The target was a SWIM-type domain-containing protein from Nitrososphaerota. Its binding site lay along a helix near the C-terminus and extended onto neighbouring strands and a loop.

Target sequence: MRYTRTQNTINVILRKGVKLHLFKPSNRRIWTIVGRNNEYWVDPENNFCSCKDYYFQTLSGKEKCYHLRIIDIAKRKKLIDSIEFSDDEYTIFLKALISDIYFSTTR

Starting nanobody sequence: QVQLQESGGGLVQPGGSLRLSCAASGFTVSSYSMSWVRQAPGEGREWVSSIGSNNGNTYYADSVKGRFTIARDNVKNTLYLLMDSLKSDDTAVYYCARSDVRRFEISWGQGTQVTVSS

Backbone model:
């Protein structure tokens, strides 16, 4: 048995590795995809991902990294693990995510 | 065990100053994004200020910008909020929070009451 990007995509989706963090009552969204050691932050509305592949794909003129494509597929198949939070937690997570992404990418 | 203990709250007159402290144990303050969040009676929690993990960048809500200062002391493993020019609208319970982006979790302290009244 061989793993391909399509088979790995299916495996991630079937294991509910695509998570939607929904903030109430504004309905703002933060998407994450389960990785080996981390969850990747993804913003499909703004075509953004915290992974290194997003950076290299953007530089090469491609529009979507692997994680952005996984979210597209999971949305179509309605296989998303949704978790609710309150809006007063949104800014705290956002400030932490921005700080953490900058630190890991600039070292 | 992650623990956050706020202190330094109290009753103060408008225009006064106060320094809040958040003693942390079970983790290193500089390794995480740390925040102050406040909650007035009958209201939701309002983000006040954050200091980034190792980069030390600071962020403030518009309502406190220029009056409040967030800082940390890595030797004492303590987060501070220096509050100047206090107003009655600043009356709230103030919480210290640690964000763990790898686990997508927030750890909260118990809170310290700040009351600004004439």
């Amino acid at each position: 048995m061989r793993y391909t990007r399509t088979q790995n995509t299916i495996n991630v989706i079937l294991r509910k590795g695509v998570k939607l963090h929904l903030f109430k009552p504004s309905n703002r969204r933060i998407w994450t995809i389960v990785g080996r050691n981390n969850e990747y932050w993804v913003d499909p509305e703004n075509n953004f991902c915290s992974c290194k592949d997003y950076y290299f794909q953007t530089l090469s003129g491609k529009e979507k990294c692997y994680h952005l494509r996984i979210i597209d597929i999971a949305k179509r198949k309605k296989l998303i693990d949704s978790i609710e939070f309150s809006d007063d937690e949104y800014t705290i997570f956002l400030k932490a995510l921005i700080s953490d992404i900058y630190f890991s990418t600039t070292r | 065990q992650v623990q956050l203990q706020e202190s330094g709250g109290g009753l103060v007159q408008p225009g006064g100053s106060l320094r809040l402290s958040c003693a942390a144990s079970g983790f290193t303050v500089s390794s995480y994004s740390m925040s102050w969040v406040r909650q007035a009676p009958g209201e939701g929690r309002e983000w006040v200020s954050s200091i980034g993990s190792n980069n030390g960048n600071t962020y403030y809500a518009d309502s406190v910008k220029g009056r409040f200062t967030i800082a940390r002391d890595n030797v004492k493993n303590t987060l501070y909020l220096l509050m100047d020019s206090l107003k009655s609208d600043d009356t709230a319970v103030y919480y210290c929070a640690r964000s763990d982006v790898r686990r997508f979790e927030i750890s909260w302290g118990q809170g310290t009451q700040v009351t600004v009244s004439s």

All structures and binding effects described here were computed, not measured. Residues are numbered sequentially along each chain, without an antibody numbering scheme.

At the start, the nanobody's three CDR loops and framework residues Val37, Arg45, Trp47 and Trp108 met the target helix between Asp88 and Phe103. Each mutant was made from, and compared with, the best design so far, called the parent sequence.

## Mutant 1: R102I

Arg102 in CDR3, which hydrogen-bonded to the backbone of target Asn37, was changed to isoleucine. The model rated the mutant less likely to bind, and it was set aside. No reliable pose emerged, but isoleucine's side chain cannot donate a hydrogen bond, which may explain the loss.

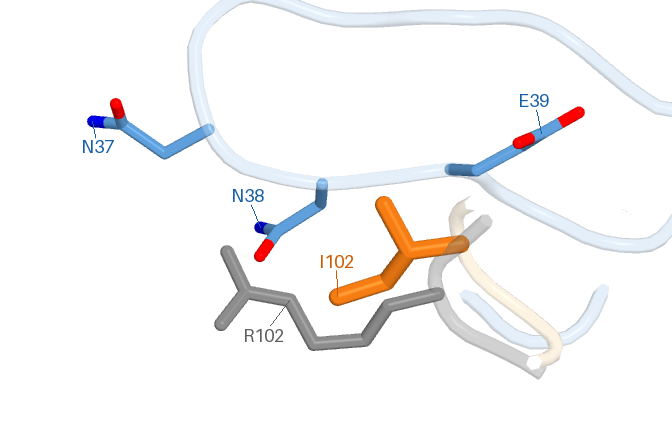
R102I is shown near target Asn37, Asn38 and Glu39, with the old side chain gray, the new one orange and target residues blue. Each close-up shows one of several predicted models, with close polar atoms joined by dashes; the discussion ignores those that don't recur across predictions.

## Mutant 2: S50G/S99R/F104Y

Three binder residues changed together. Ser50 in CDR2 had grazed target Lys95, Ser99 in CDR3 had grazed target Ile92 and Ala96, and Phe104 in CDR3 had rested against target His21, Phe85 and Phe93. The combination was predicted less likely to bind and was dropped. It could not be placed with confidence. Arginine may have crowded the helix, although no single mutation could be blamed.

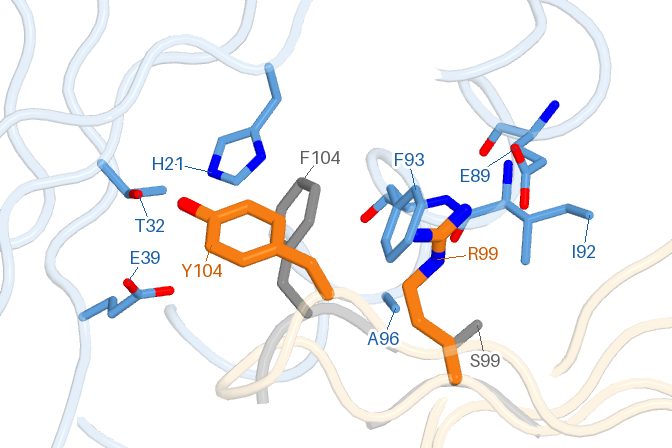
F104Y and S99R are overlaid on the parent pose near target His21, Ile92, Phe93 and Ala96.

## Mutant 3: S99N

Binder Ser99, in light contact with target Ile92 and Ala96, became asparagine. Binding was less likely by the model, so serine stayed. The pose was uncertain, but a larger polar group plausibly suited these nonpolar neighbours poorly.

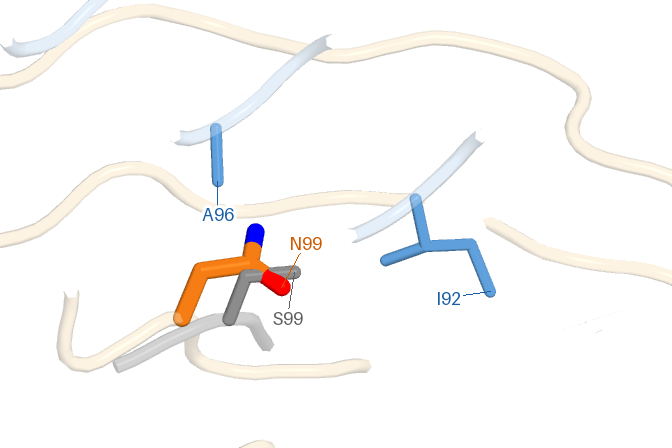
S99N is shown beside target Ile92 and Ala96.

## Mutant 4: S33R

Arginine replaced Ser33 of CDR1, which sat against target Ala96. This mutant was computed to be less likely to bind and was not kept. It had no dependable pose. Where serine already reached the helix, a long, charged side chain probably lacked room.

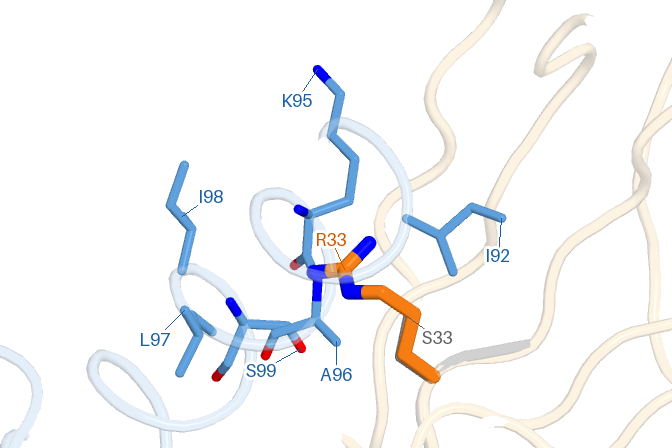
S33R is overlaid on the parent pose near target Lys95, Ala96 and Ser99.

## Mutant 5: E105L

Glu105 in CDR3, which only brushed target Phe93, became leucine. The model judged binding less likely, and the parent sequence stood. No trustworthy pose resulted, and the faint original contact did not explain the decline.

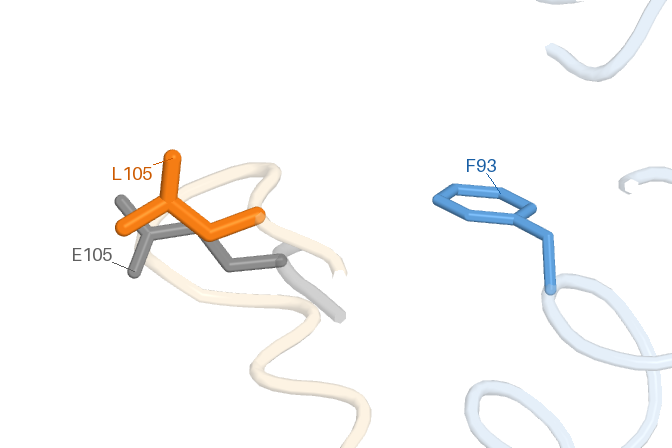
E105L is shown beside target Phe93.

## Mutant 6: S50R/N54M/S99V

Before these mutations, Asn54 in CDR2 lay against target Phe103, while binder Ser50 skimmed target Lys95 and binder Ser99 skimmed target Ile92 and Ala96. Predicted less likely to bind, the mutant was discarded. Its contacts were unresolved. Repulsion between the new Arg50 and target Lys95 was one possible cause, but the three effects could not be separated.

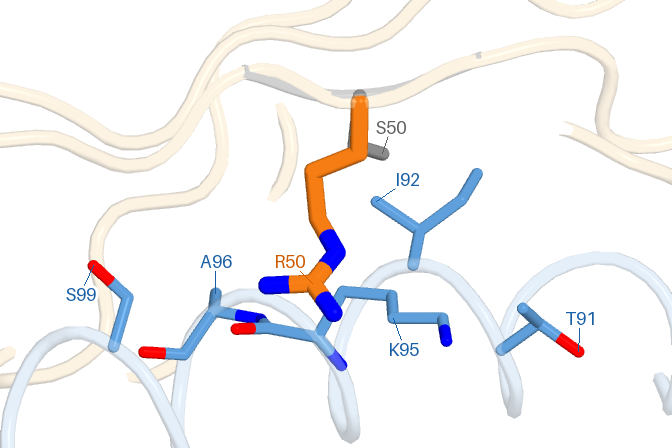
S50R is overlaid on the parent pose near target Thr91, Ile92 and Lys95.

## Mutant 7: S53T

Threonine replaced Ser53 in CDR2, which lightly touched target Ser99 and Asp100. The change made binding less likely in the model and was not retained. No clear pose was found, though threonine's extra methyl group may have been awkward so close to the loop backbone.

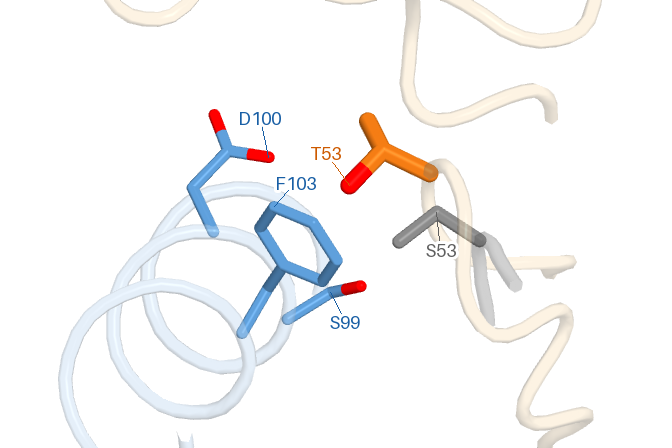
S53T is shown near target Ser99, Asp100 and Phe103.

## Mutant 8: G52K

Gly52 in CDR2, just within reach of target Ser99, became lysine. The prediction was that this mutant was less likely to bind, so glycine remained. Its placement was uncertain, but lysine may have been too long for the gap beside the helix.

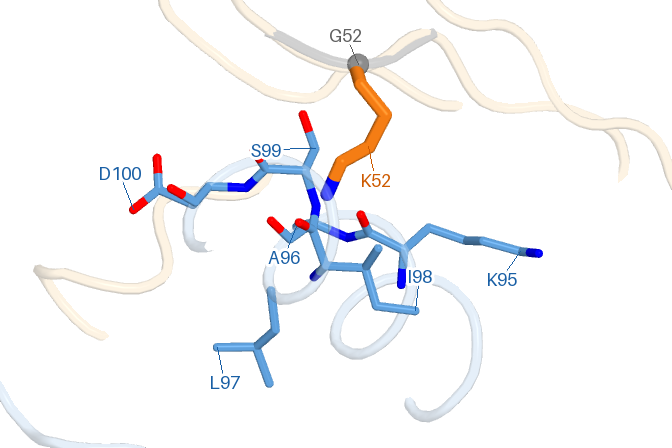
G52K is overlaid on the parent pose beside target Lys95 through Asp100.

## Mutant 9: G52Q

The same binder glycine, with its marginal contact to target Ser99, was changed to glutamine. This too was less likely to bind, by the model, and was dropped. Again there was no reliable pose. Because glutamine is neutral, the two results suggested a problem of size more than charge.

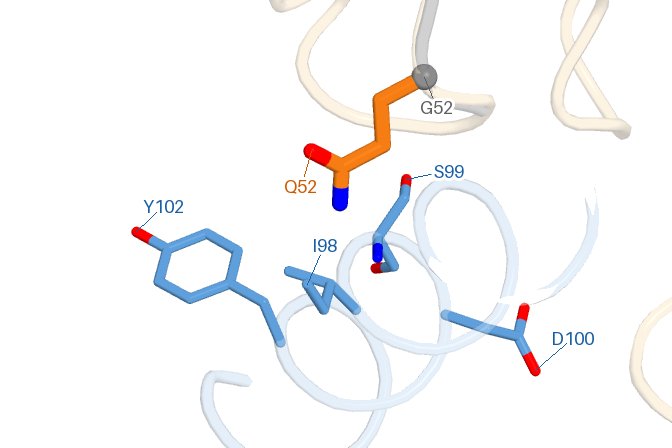
G52Q is overlaid on the parent pose near target Ile98, Ser99, Asp100 and Tyr102.

## Mutant 10: R102N

Asparagine replaced binder Arg102, the hydrogen-bond partner of the target Asn37 backbone. The model found binding less likely, and arginine was kept. The new contacts could not be assigned. Asparagine can donate hydrogen bonds, so its failure alongside isoleucine suggested that arginine's reach or charge mattered.

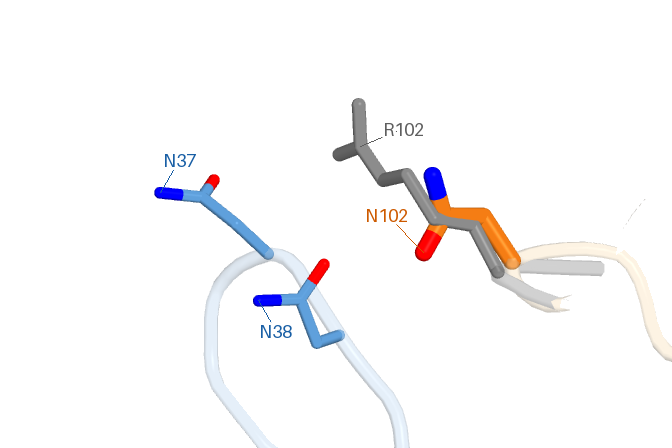
R102N is overlaid on the parent pose near target Asn37 and Asn38.

## Mutant 11: F104R

Phe104 in CDR3, nestled against target His21, Phe85 and Phe93, became arginine. The mutant was far more likely to bind, by the model, and became the parent sequence.

Arg104 lay along target Lys19, His21, Asp81 and Ile83. It formed a salt bridge with Asp81 and hydrogen bonds to His21 and the backbones of Leu20 and Asp81. These strands offered polar partners that a phenyl ring could not satisfy, which probably outweighed the like charge of nearby Lys19.

Elsewhere, binder Ser35 met target Ile92, binder Ser99 hydrogen-bonded to that residue's backbone, and binder Val101 reached target Phe93. Binder Val37 and Ile106 lost contact with target Ile92 and Phe93, respectively.

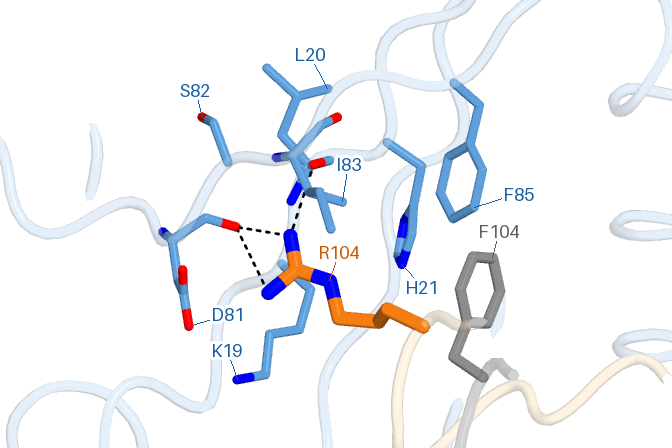
F104R is shown with target Lys19, Leu20, His21, Asp81, Ile83 and Phe85.

## Mutant 12: I106V

Ile106 in CDR3, which contacted target Phe85, Glu89 and Ile92, was shortened to valine. The predicted likelihood of binding was about the same, so isoleucine stayed. The pose shifted, putting Val106 against target Ile83 and Phe85, while binder Asn54 and Arg104 lost their packing against target Phe103 and Asp81, respectively. The new hydrophobic contact may have offset those losses.

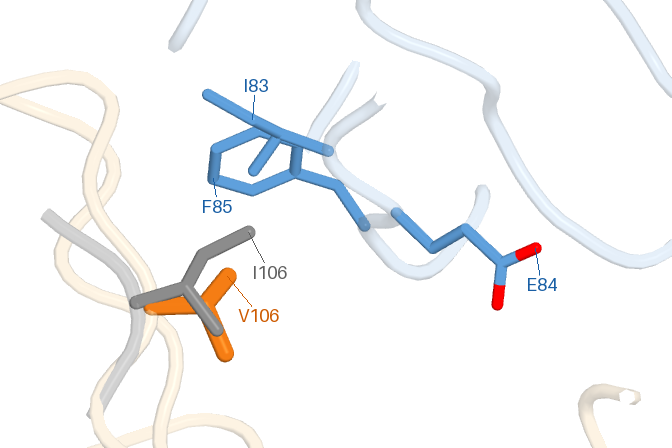
I106V is shown near target Ile83, Glu84 and Phe85, with the parent binder overlaid on the new pose.

## Mutant 13: N54G/Y59W/S99A

In CDR2, Asn54 had hydrogen-bonded to the backbone of target Ser99 and touched target Tyr102 and Phe103, while Tyr59 leaned on target Lys95. In CDR3, Ser99 had hydrogen-bonded to the backbone of target Ile92. Replacing all three made binding more likely in the model, and this mutant became the parent sequence.

Trp59 covered target Lys95 and Ser99, whereas Gly54 only grazed target Phe103, and Ala99 grazed target Ile92 and Ala96. Binder Val37 regained target Ile92 as binder Trp47 lost it, and binder Trp108 lost a hydrogen bond to target Glu89. The broader ring or the small nonpolar alanine may have suited the helix, but none of the mutations was tested alone.

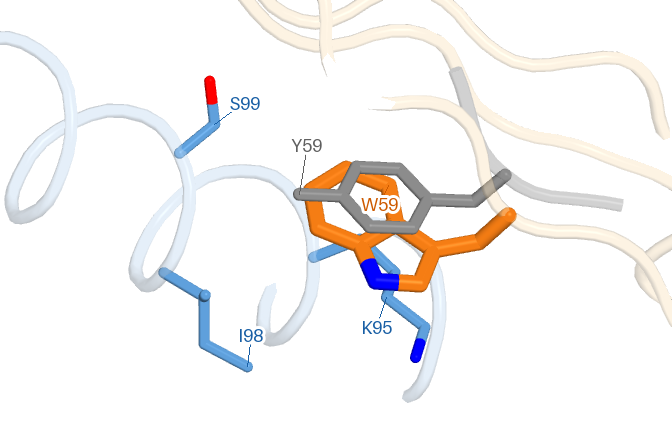
Y59W is shown beside target Lys95, Ile98 and Ser99.

## Mutant 14: G54Q

Binder Gly54, scarcely touching target Phe103, became glutamine. The model rated the mutant about as likely to bind, and it was not adopted. Gln54 settled against Phe103 and binder Trp108 recovered its hydrogen bond to target Glu89, but binder Trp59 lost target Ser99. The gains and loss apparently balanced.

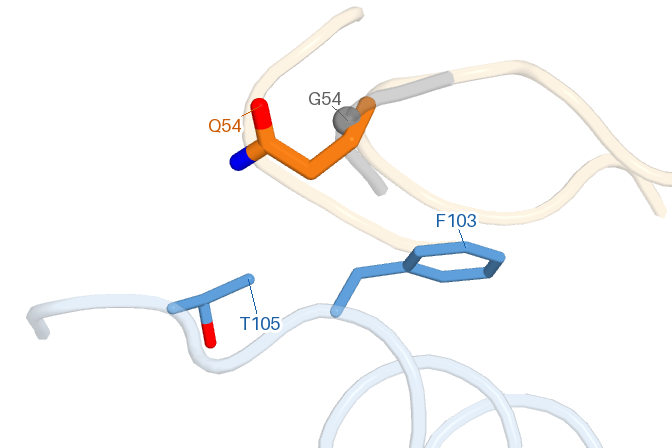
G54Q is shown near target Phe103 and Thr105.

## Mutant 15: V101Y

Tyrosine replaced Val101 in CDR3, which sat on a hydrophobic patch formed by target Phe93, Ala96 and Leu97. Binding was computed to be less likely, so valine was retained.

Tyr101 kept those contacts, reached target Glu39 and hydrogen-bonded to target Asp100, which also gained a salt bridge with binder Arg102. The added contacts did not explain the result, although partly burying acidic groups may have carried a cost.

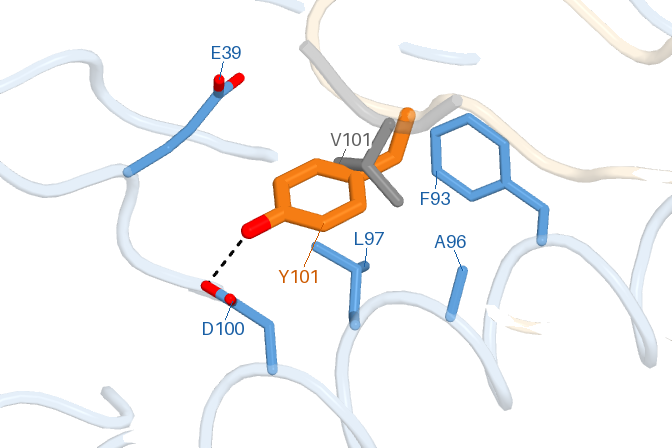
V101Y is shown with target Glu39, Phe93, Ala96, Leu97 and Asp100.

## Mutant 16: A99Y

Binder Ala99, lightly touching target Ile92 and Ala96, became tyrosine. By the model, this mutant was far less likely to bind, and it was rejected. Tyr99 pressed against target Phe93 and Ala96, while binder Val101 lost its whole hydrophobic patch. The ring seemed to displace a useful neighbour, and a new salt bridge from binder Arg104 to target Glu39 evidently did not compensate.

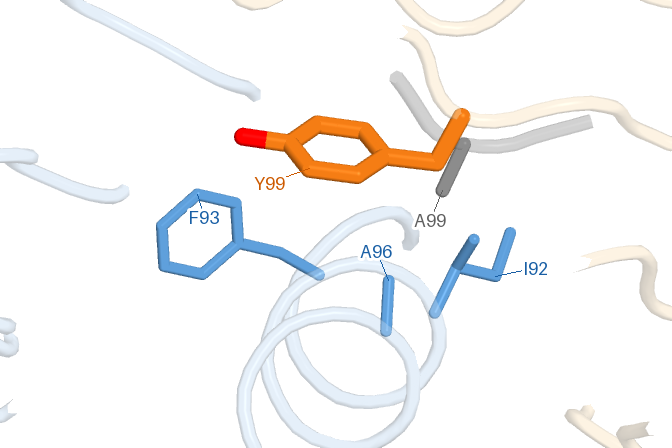
A99Y is shown beside target Ile92, Phe93 and Ala96.

## Mutant 17: G52S

Serine replaced binder Gly52, which still brushed target Ser99. The modelled likelihood of binding was essentially unchanged, and the parent sequence stood. Ser52 contacted target Ser99 and Phe103. Binder Asn55 made a backbone-to-backbone hydrogen bond with Phe103, and binder Asn57 and Trp59 also reached that residue, though Trp59 left target Ser99. A small side chain apparently fitted where long ones, in an earlier parent sequence, had not.

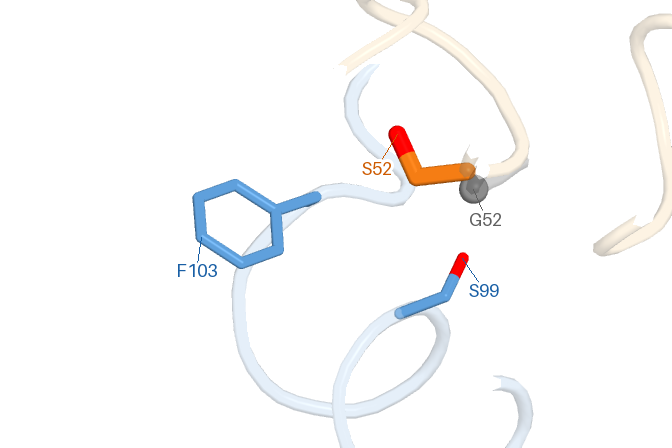
G52S is shown with target Ser99 and Phe103.

## Mutant 18: I106F

Binder Ile106, lying against target Phe85, Glu89 and Ile92, was enlarged to phenylalanine. Binding was predicted to be about equally likely, so the mutation was not carried forward. Phe106 kept those partners and added target Phe93. Binder Ala99 took over from Val37 against target Ile92, and binder Trp59 lost target Ser99. Together with I106V, this suggested tolerance for hydrophobic side chains of several sizes.

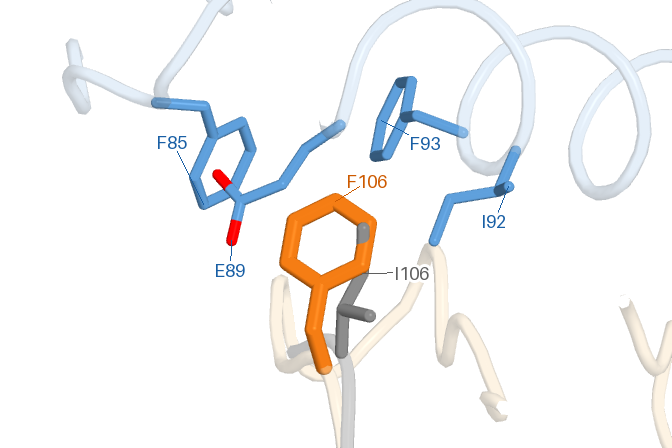
I106F is shown among target Phe85, Glu89, Ile92 and Phe93.

## Mutant 19: S35W/S50Q/S53T

Three binder serines changed. Ser35 in CDR1 had touched target Ile92, while in CDR2, Ser50 touched target Lys95 and Ser53 hydrogen-bonded to target Ser99. The model judged the mutant less likely to bind, leaving the parent sequence in place.

Trp35 spread over target Ile92, Lys95 and Ala96, and Gln50 hydrogen-bonded to target Ser99, but Thr53 held no stable contact. Binder Arg104, Ile106 and Trp108 gained interactions, while binder Ser33 and Trp59 lost their hold on the helix. Added bulk may have disturbed the fit. S53T had also been unfavorable alone, but its share here was unknown.

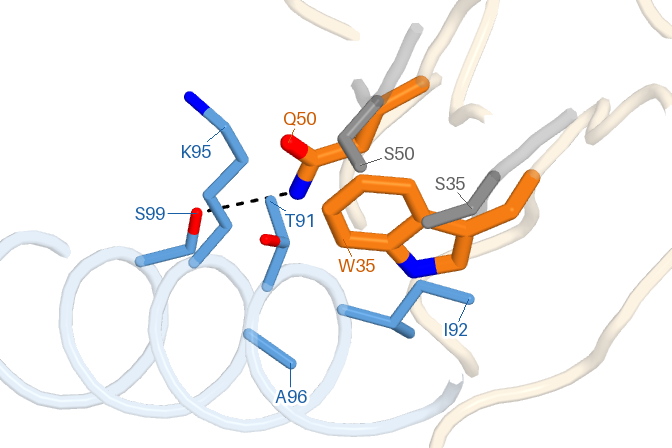
S35W and S50Q are shown near target Ile92, Lys95, Ala96 and Ser99.

## The final design

The best design was mutant 13, which carried N54G/Y59W/S99A/F104R. The model rated it far more likely to bind than the starting nanobody, with moderate confidence in the interface.

Final sequence: QVQLQESGGGLVQPGGSLRLSCAASGFTVSSYSMSWVRQAPGEGREWVSSIGSGNGNTWYADSVKGRFTIARDNVKNTLYLLMDSLKSDDTAVYYCARADVRRREISWGQGTQVTVSS

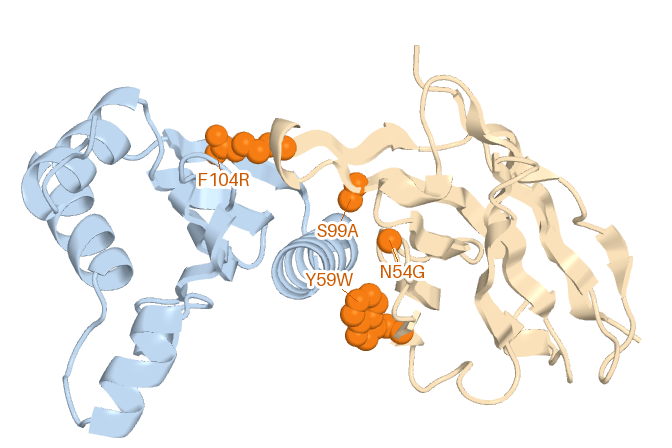
The final complex is shown with the target pale blue, the binder pale orange and side chains that differ from the start as orange spheres.

The predictions favored a binder with polar contacts to the target's strands and loop region, and close packing along its helix. The clearest preference was for arginine at binder position 104, engaging target Asp81, His21 and the nearby backbone. Arginine was also preferred at binder position 102, where it finally paired with target Glu39.

Along the helix, the favored design placed compact Val101 on target Phe93, Ala96 and Leu97, and a hydrophobic residue at position 106 beside target Phe85. Binder Trp59 lay over target Lys95, binder Ser53 hydrogen-bonded to target Ser99, and framework Val37, Arg45, Trp47 and Trp108 supplied further packing.

Small side chains were favored at binder positions 33, 52, 53 and 99, and less certainly at 35 and 50, which changed only in combinations. The changes to avoid were replacing Arg102, putting leucine in place of Glu105, and adding bulk where the binder already sat close to the helix, as at positions 99 and 101, even when it created new contacts.